# Design review: an antibody Fv against bacterial acylphosphatase

The starting design was an antibody Fv that sat across a helix and neighbouring loops of a bacterial acylphosphatase.

Target sequence: MTKRWRIKVRGKVQGVFYRVSTAEKATALGLVGWVKNEPDGSVLLEVEGDDSPLTAFVNWLSEGPPMAVVIGVDQSEIAVLGSEYKFEVRY

Starting design: VH: QVQLVQSGAEVKKPGSSVKVSCKASGYTFTDSNAHWVRQAPGQGLEWIGVIGAEDDKAAYNQKFKGRATITADKSTSTAYMELSSLRSEDTAVYYCARSGDDYEDSYFLLEVWGQGTLVTVSS VL: QIQLTQSPSSLSASVGDRVTITCSASSSVYGYYWYQQKPGKAPKAWIYKESSSESGVPSRFSGSGSGTDYTLTISSLQPEDFATYYCQQQLLGIPTFGGGTKVEIK

A model of the two together, with the target as the first chain:
Amino acid sequence: MTKRWRIKVRGKVQGVFYRVSTAEKATALGLVGWVKNEPDGSVLLEVEGDDSPLTAFVNWLSEGPPMAVVIGVDQSEIAVLGSEYKFEVRY
Amino acid sequence: QVQLVQSGAEVKKPGSSVKVSCKASGYTFTDSNAHWVRQAPGQGLEWIGVIGAEDDKAAYNQKFKGRATITADKSTSTAYMELSSLRSEDTAVYYCARSGDDYEDSYFLLEVWGQGTLVTVSS
Amino acid sequence: QIQLTQSPSSLSASVGDRVTITCSASSSVYGYYWYQQKPGKAPKAWIYKESSSESGVPSRFSGSGSGTDYTLTISSLQPEDFATYYCQQQLLGIPTFGGGTKVEIK
Repeated sequence: MTKRWRIKVRGKVQGVFYRVSTAEKATALGLVGWVKNEPDGSVLLEVEGDDSPLTAFVNWLSEGPPMAVVIGVDQSEIAVLGSEYKFEVRY
Repeated sequence: QVQLVQSGAEVKKPGSSVKVSCKASGYTFTDSNAHWVRQAPGQGLEWIGVIGAEDDKAAYNQKFKGRATITADKSTSTAYMELSSLRSEDTAVYYCARSGDDYEDSYFLLEVWGQGTLVTVSS
Repeated sequence: QIQLTQSPSSLSASVGDRVTITCSASSSVYGYYWYQQKPGKAPKAWIYKESSSESGVPSRFSGSGSGTDYTLTISSLQPEDFATYYCQQQLLGIPTFGGGTKVEIK
């Protein structure tokens, strides 16, 4: 079943390759959506795909790339778009 | 103006350890990451690991995890790499290199390199 | 861990030739970098992404590619371009270098 999540990641998550690593991970899992840095130092993303890949992806978000320090992952379900073809880093 | 100056060449015996230093000048040390890369004679480049100078968080190439230790001293703007249990195949030039934080492009560019430190491991 | 295949491992070309070096990754990556290394010297950052060059890099050098396949092109080879060129990519925050391409001038 396809779902879409809006997720905010808090911690040392900017300047540590978090956005690019997130896009790499999502792409490897066949997920679509986007990720961007927020002015408050967090990373915001929306991700869409099947339940099992989404669960694996969210589990990875709490670890992140090696230099990241994740202190929180806040998620909420939102409406499926069904219109995206890839996972992108936004600036 | 931006400069990384490394400690001098070393000759070591198998089983011993080496610690190479990398002193930074010309930039704010805590705004960057210090990387270590080695090059065996006639071979390519091999990434060892990185340390964030602000929080001292280090990450390692899995090949060197357990043998390599990367540290930083903010007060002297110096990064260190220690490699233990040396073998002859650890003979290489060891480079330090700087990358900065990248909030916009999310890239990993080694902008400035030290001159290299030859470590020779022989009996 | 990403695997990078850089080719050719060496080449010999004449002054004025167009030279192309390729780097292929085992999985899709978002960033790529090229380094130039002269014998006995540390590498230098050379090309970042497609056509963006570091300061002091001659305009005859350019990069291109996306996904898994990337190239470094020298549009008209000069004697001072004798060097070894390395690609670099990273996956999940772990960088890997290609095996290098030694460029020799005939």

The heavy chain covered target Gln14, Gly15, Phe17, Pro66 and Met67, and formed a salt bridge to target Lys12. The light chain lay mainly along the target helix from Val20 to Glu24. Numbering is sequential along each chain. All structures and binding effects here were computed and await experimental confirmation.

## The target loops around Phe17 and Met67

Computed against the start, heavy N33F+G52D+Y103K was positive for binding and became the current lead. Heavy Asn33 and Gly52 had only grazed target Met67. Now heavy Phe33 packed against target Phe17 and Met67, and heavy Asp52 paired with target Lys12. Heavy Lys103 gave up the tyrosine's contacts with target Gln14 and Gly15. Hydrophobic packing and charge pairing plausibly helped, though no swap was isolated.

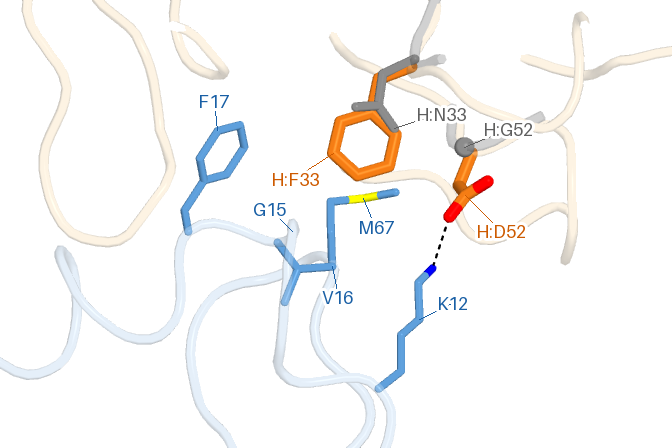
Heavy N33F+G52D near target Lys12, Phe17 and Met67, with old side chains gray, new ones orange and target residues blue. These views use one predicted model apiece and draw its polar contacts as dashes; the text counts only contacts that most of the models share.

Light I94T probably left the binder holding the target less tightly than the current lead. The isoleucine had rested on target Pro66, which the smaller, more polar threonine hardly reached. Heavy Phe33 and Tyr107 also lost hydrophobic contacts, and a new salt bridge from heavy Asp105 to target Arg19 apparently did not compensate.

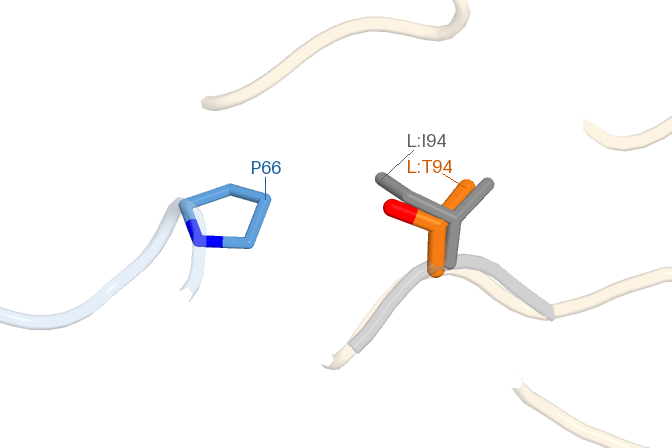
Light I94T beside target Pro66.

For heavy F33W+D52L, predicted affinity fell far below the current lead's. The tryptophan kept target Phe17 and Met67 and added Val16, but the leucine could not sustain the salt bridge to target Lys12, and heavy Val50 came off target Met67. The lost charge, the bulkier ring or both may have been responsible.

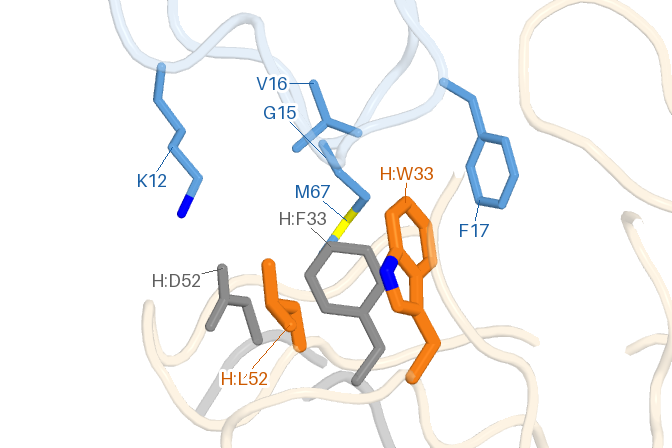
Heavy F33W+D52L near target Lys12, Val16, Phe17 and Met67.

With heavy F33V+Y107I, recognition was expected to continue about unaltered, and the current lead stayed. Both rings had packed against target Phe17; the valine made no lasting contact, and the isoleucine merely brushed target Gly15 and Val16. New packing of heavy Asp55 against target Lys12 and heavy Ala59 against target Met67 may have offset those losses.

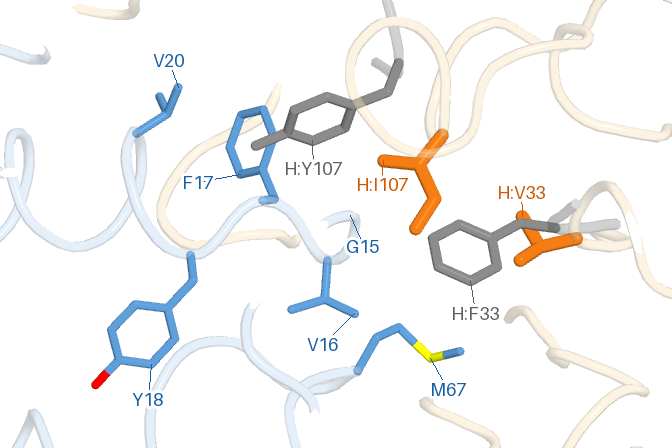
Heavy F33V+Y107I near target Gly15, Val16, Phe17 and Met67.

## Heavy CDR3 and the target helix

Heavy D101K+S106D computed as positive for binding, and both swaps were carried forward. Neither original residue had steadily touched the target; the lysine only skimmed target Gly15, and the new aspartate found no stable partner. Nearby, however, heavy Lys103 gained packing against target Gln14 and backbone hydrogen bonds to target Arg19 and Asn37, while heavy Ala59 left target Pro66. The rearranged charges may have acted indirectly by repositioning the loop.

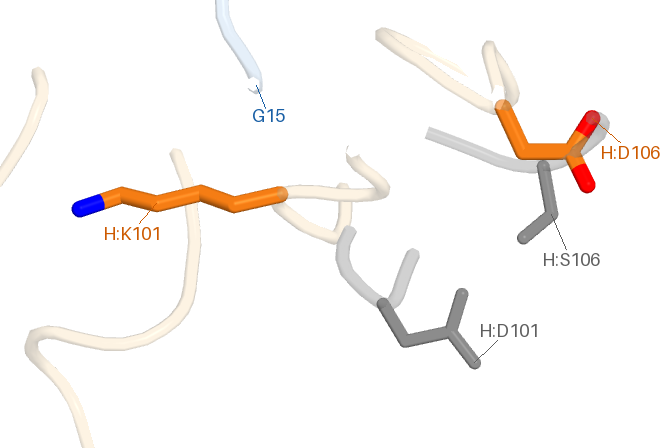
Heavy D101K+S106D with target Gly15.

Light L91Y was predicted to leave the binder gripping more tightly, and it joined the current lead. Leucine and tyrosine both lay against target Glu24, but with tyrosine the backbone of light Gly93 gained a hydrogen bond to target Ser21. The broad ring perhaps seated light CDR3 better on the helix.

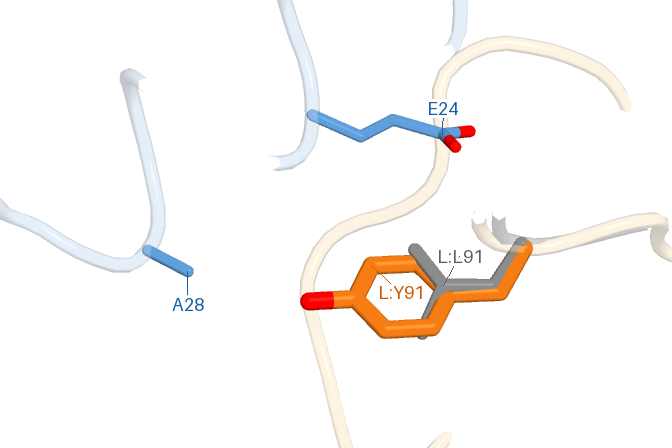
Light L91Y beside target Glu24 and Ala28.

For light Y30F+P95F, modelled affinity rose, making this design the current lead. Light Phe30 retained the tyrosine's packing against target Val20, Ala23 and Glu24 and its backbone bond to Glu24, but lost target Val89. Light Phe95 reached target Phe17, where proline had made no steady contact. Among other shifts, heavy Phe33 gained target Val16, light Gln90 traded target Phe17 for a hydrogen bond to Glu24, and light Ile94 left target Pro66. The added aromatic packing was a plausible cause, although the swaps were not separated.

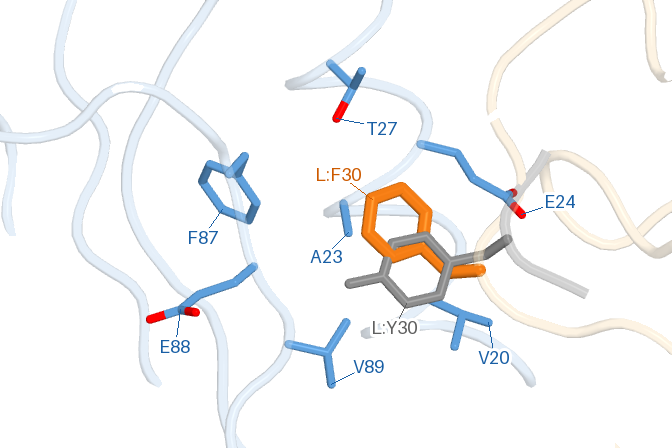
Light Y30F near target Val20, Ala23, Glu24 and Val89.

With heavy K103H + light Y91M, recognition was expected to deteriorate sharply from the current lead. The histidine preserved the lysine's contacts and added packing and a hydrogen bond at target Gly15, while the methionine still met target Glu24. Yet heavy Phe33, heavy Phe108 and light Phe30 lost target Phe17, Gly15 and Val20, respectively. Disturbed packing across both chains may have outweighed the gains.

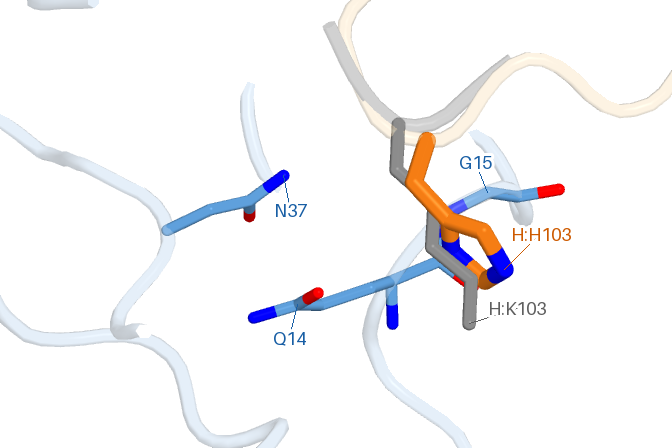
Heavy K103H near target Gln14, Gly15 and Asn37.

Computed against the current lead, light Y91Q was strongly negative for binding. Glutamine still lay against target Glu24, but light Leu92 lost target Lys25 and light Gly93 lost its backbone bond to target Ser21. This single swap reinforced the inference that the tyrosine helped position its neighbours.

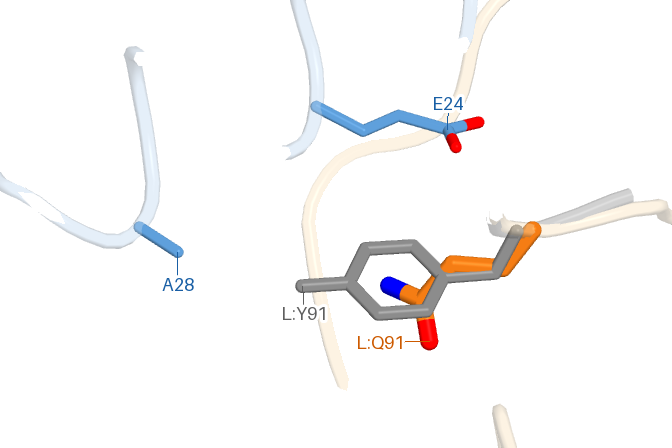
Light Y91Q beside target Glu24 and Ala28.

Heavy K101E + light F30M probably left the binder less tightly bound than the current lead. The lysine had by then settled against target Gly15, a contact the glutamate lacked. The methionine kept the phenylalanine's helix contacts and added target Val89, but heavy Phe33 and Phe108 slipped off target Val16 and Gly15, respectively. Either the charge reversal or the loss of a rigid ring could have contributed.

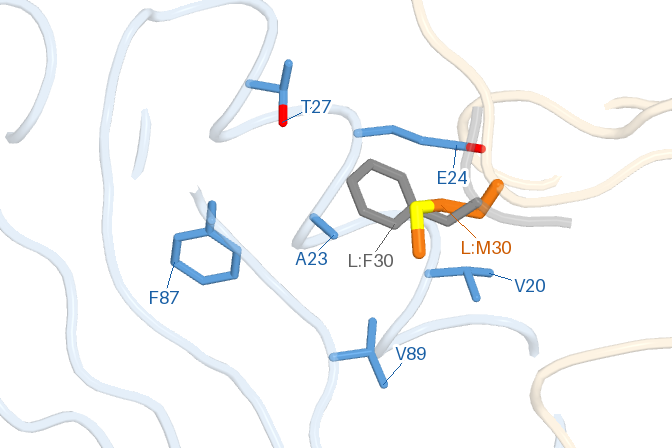
Light F30M near target Val20, Ala23, Glu24 and Val89.

## Across the face from target Lys12 to Glu24

For heavy F33N+K103D + light Y91F, predicted affinity fell relative to the current lead. The asparagine surrendered packing against target Gly15, Val16 and Phe17 and scarcely reached Met67. The aspartate exchanged the lysine's contacts with target Gln14, Arg19 and Asn37 for a hydrogen bond to the target Phe17 backbone. Light Phe91 stayed on target Glu24. The heavy-chain losses offered an explanation, leaving the value of the tyrosine hydroxyl unresolved.

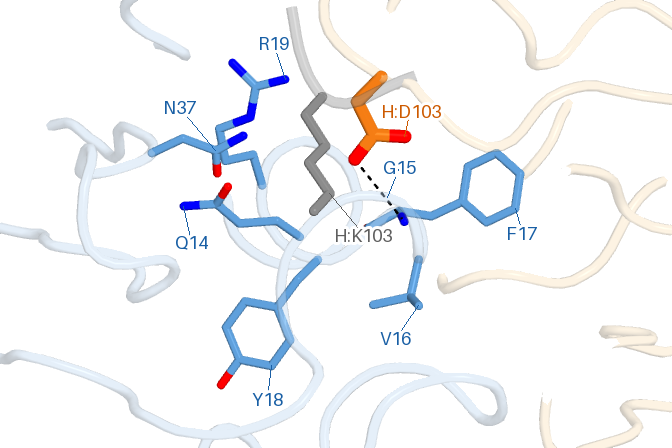
Heavy K103D near target Gln14, Phe17, Arg19 and Asn37.

With heavy D55E + light L92Y+G93V, recognition was expected to be far poorer than the current lead's. The glutamate kept the salt bridge to target Lys12 and added packing there and at target Val69. Light Tyr92 stayed on target Ser21 and hydrogen-bonded to target Glu24, but lost the leucine's backbone bond to that residue and its packing against target Lys25. Light Val93 met target Met67, abandoning the glycine's backbone bond to Ser21. The extra bulk may have shifted the pose, since heavy Phe33 also lost target Val16 and Phe17.

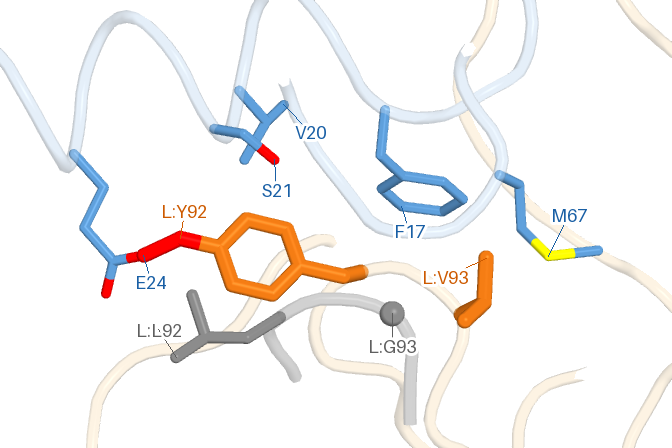
Light L92Y+G93V near target Ser21, Glu24 and Met67, with the old binder laid onto the new pose.

Heavy F33Y + light Q90H computed as roughly flat for binding and was not carried forward. The tyrosine held target Phe17 and Met67, replacing packing against target Gly15 and Val16 with a hydrogen bond to the Gly15 backbone. The histidine traded the glutamine's hydrogen bond to target Glu24 for packing against target Phe17. These exchanges seemed to balance.

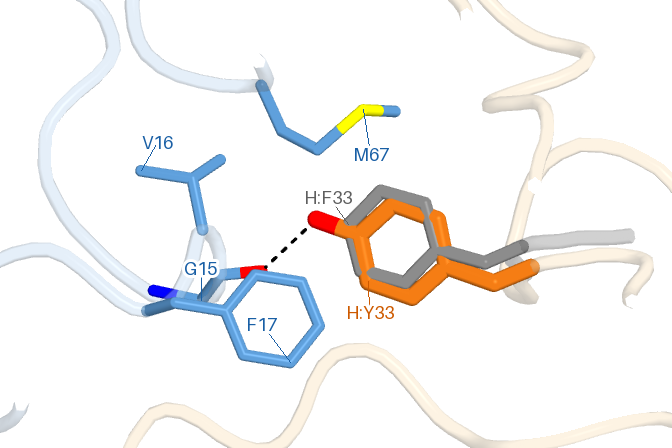
Heavy F33Y near target Gly15, Val16, Phe17 and Met67.

Heavy K57M + light F30K was predicted to loosen binding relative to the current lead. The methionine covered target Met67 and Val69 as the lysine had. Light Lys30 kept only target Val20, losing target Ala23 and both packing and the backbone bond at Glu24. A flexible, charged side chain apparently suited this helix face less well than a ring, though it was not tried alone.

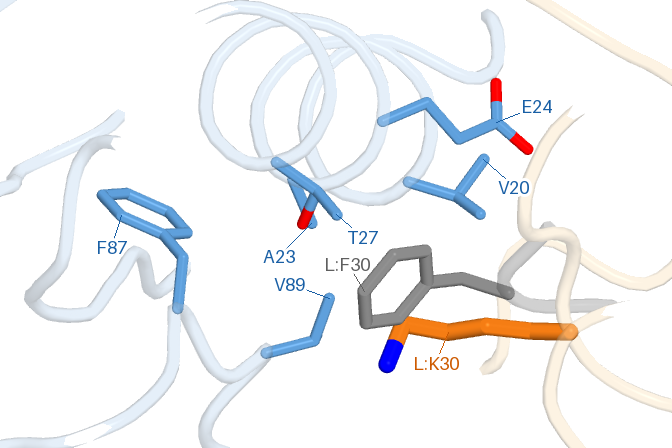
Light F30K near target Val20, Ala23 and Glu24.

For heavy D52Y+D106F + light V29N, modelled affinity dropped far below the current lead's. Heavy Asp52 and Asp106 had formed salt bridges to target Lys12 and Arg19, respectively. The rings removed both, with the tyrosine only grazing the target and the phenylalanine keeping just target Val20. Heavy Lys103 also lost target Gln14 and Asn37, while light position 29 remained peripheral. Lost charge pairing was the likeliest explanation.

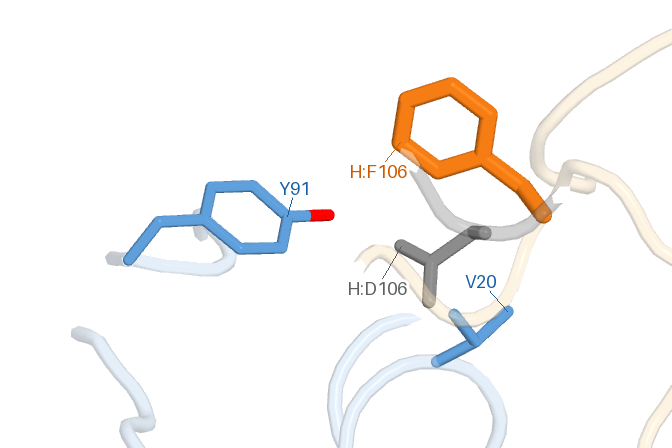
Heavy D106F near target Val20 and target Tyr91, with the old binder laid onto the new pose.

## The whole interface

The best design combined heavy N33F+G52D+D101K+Y103K+S106D with light Y30F+L91Y+P95F. It was predicted to bind far better than the start, with a confidently modelled interface.

Final design: VH: QVQLVQSGAEVKKPGSSVKVSCKASGYTFTDSFAHWVRQAPGQGLEWIGVIDAEDDKAAYNQKFKGRATITADKSTSTAYMELSSLRSEDTAVYYCARSGKDKEDDYFLLEVWGQGTLVTVSS VL: QIQLTQSPSSLSASVGDRVTITCSASSSVFGYYWYQQKPGKAPKAWIYKESSSESGVPSRFSGSGSGTDYTLTISSLQPEDFATYYCQQQYLGIFTFGGGTKVEIK

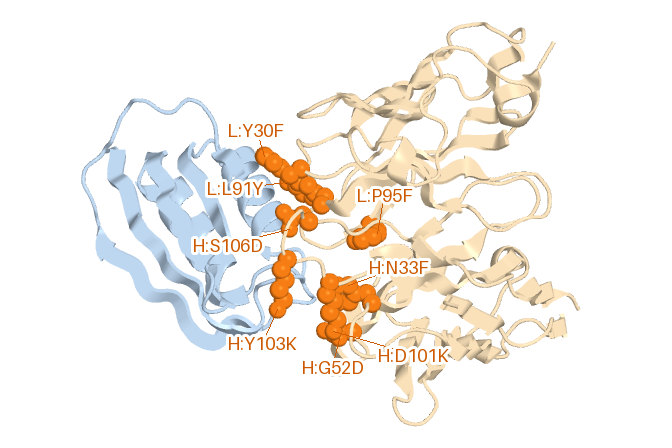
The final complex, with the target pale blue, the binder pale orange and side chains that differ from the start as orange spheres.

On the target helix, the predictions favored tyrosine at light 91, the best-isolated preference, beside light Leu92 and Gly93 with their backbone bonds to target Glu24 and Ser21. Combined swaps also pointed to phenylalanine at light 30.

Around target Phe17, they favored hydrophobic cover from heavy Phe33, heavy Phe108 and light Phe95, although designs with valine or tyrosine at heavy 33 held level. Target Lys12 and Arg19 were best matched by acids, with aspartates at heavy 52 and 55 for the former and heavy 106 for the latter. Lysines at heavy 101 and 103 lay against target Gly15 and Gln14.

The predictions argued directly against glutamine at light 91 and threonine at light 94. Less directly, they discouraged replacing those acids with hydrophobic side chains, enlarging light 92 and 93 together, or giving up the ring at light 30.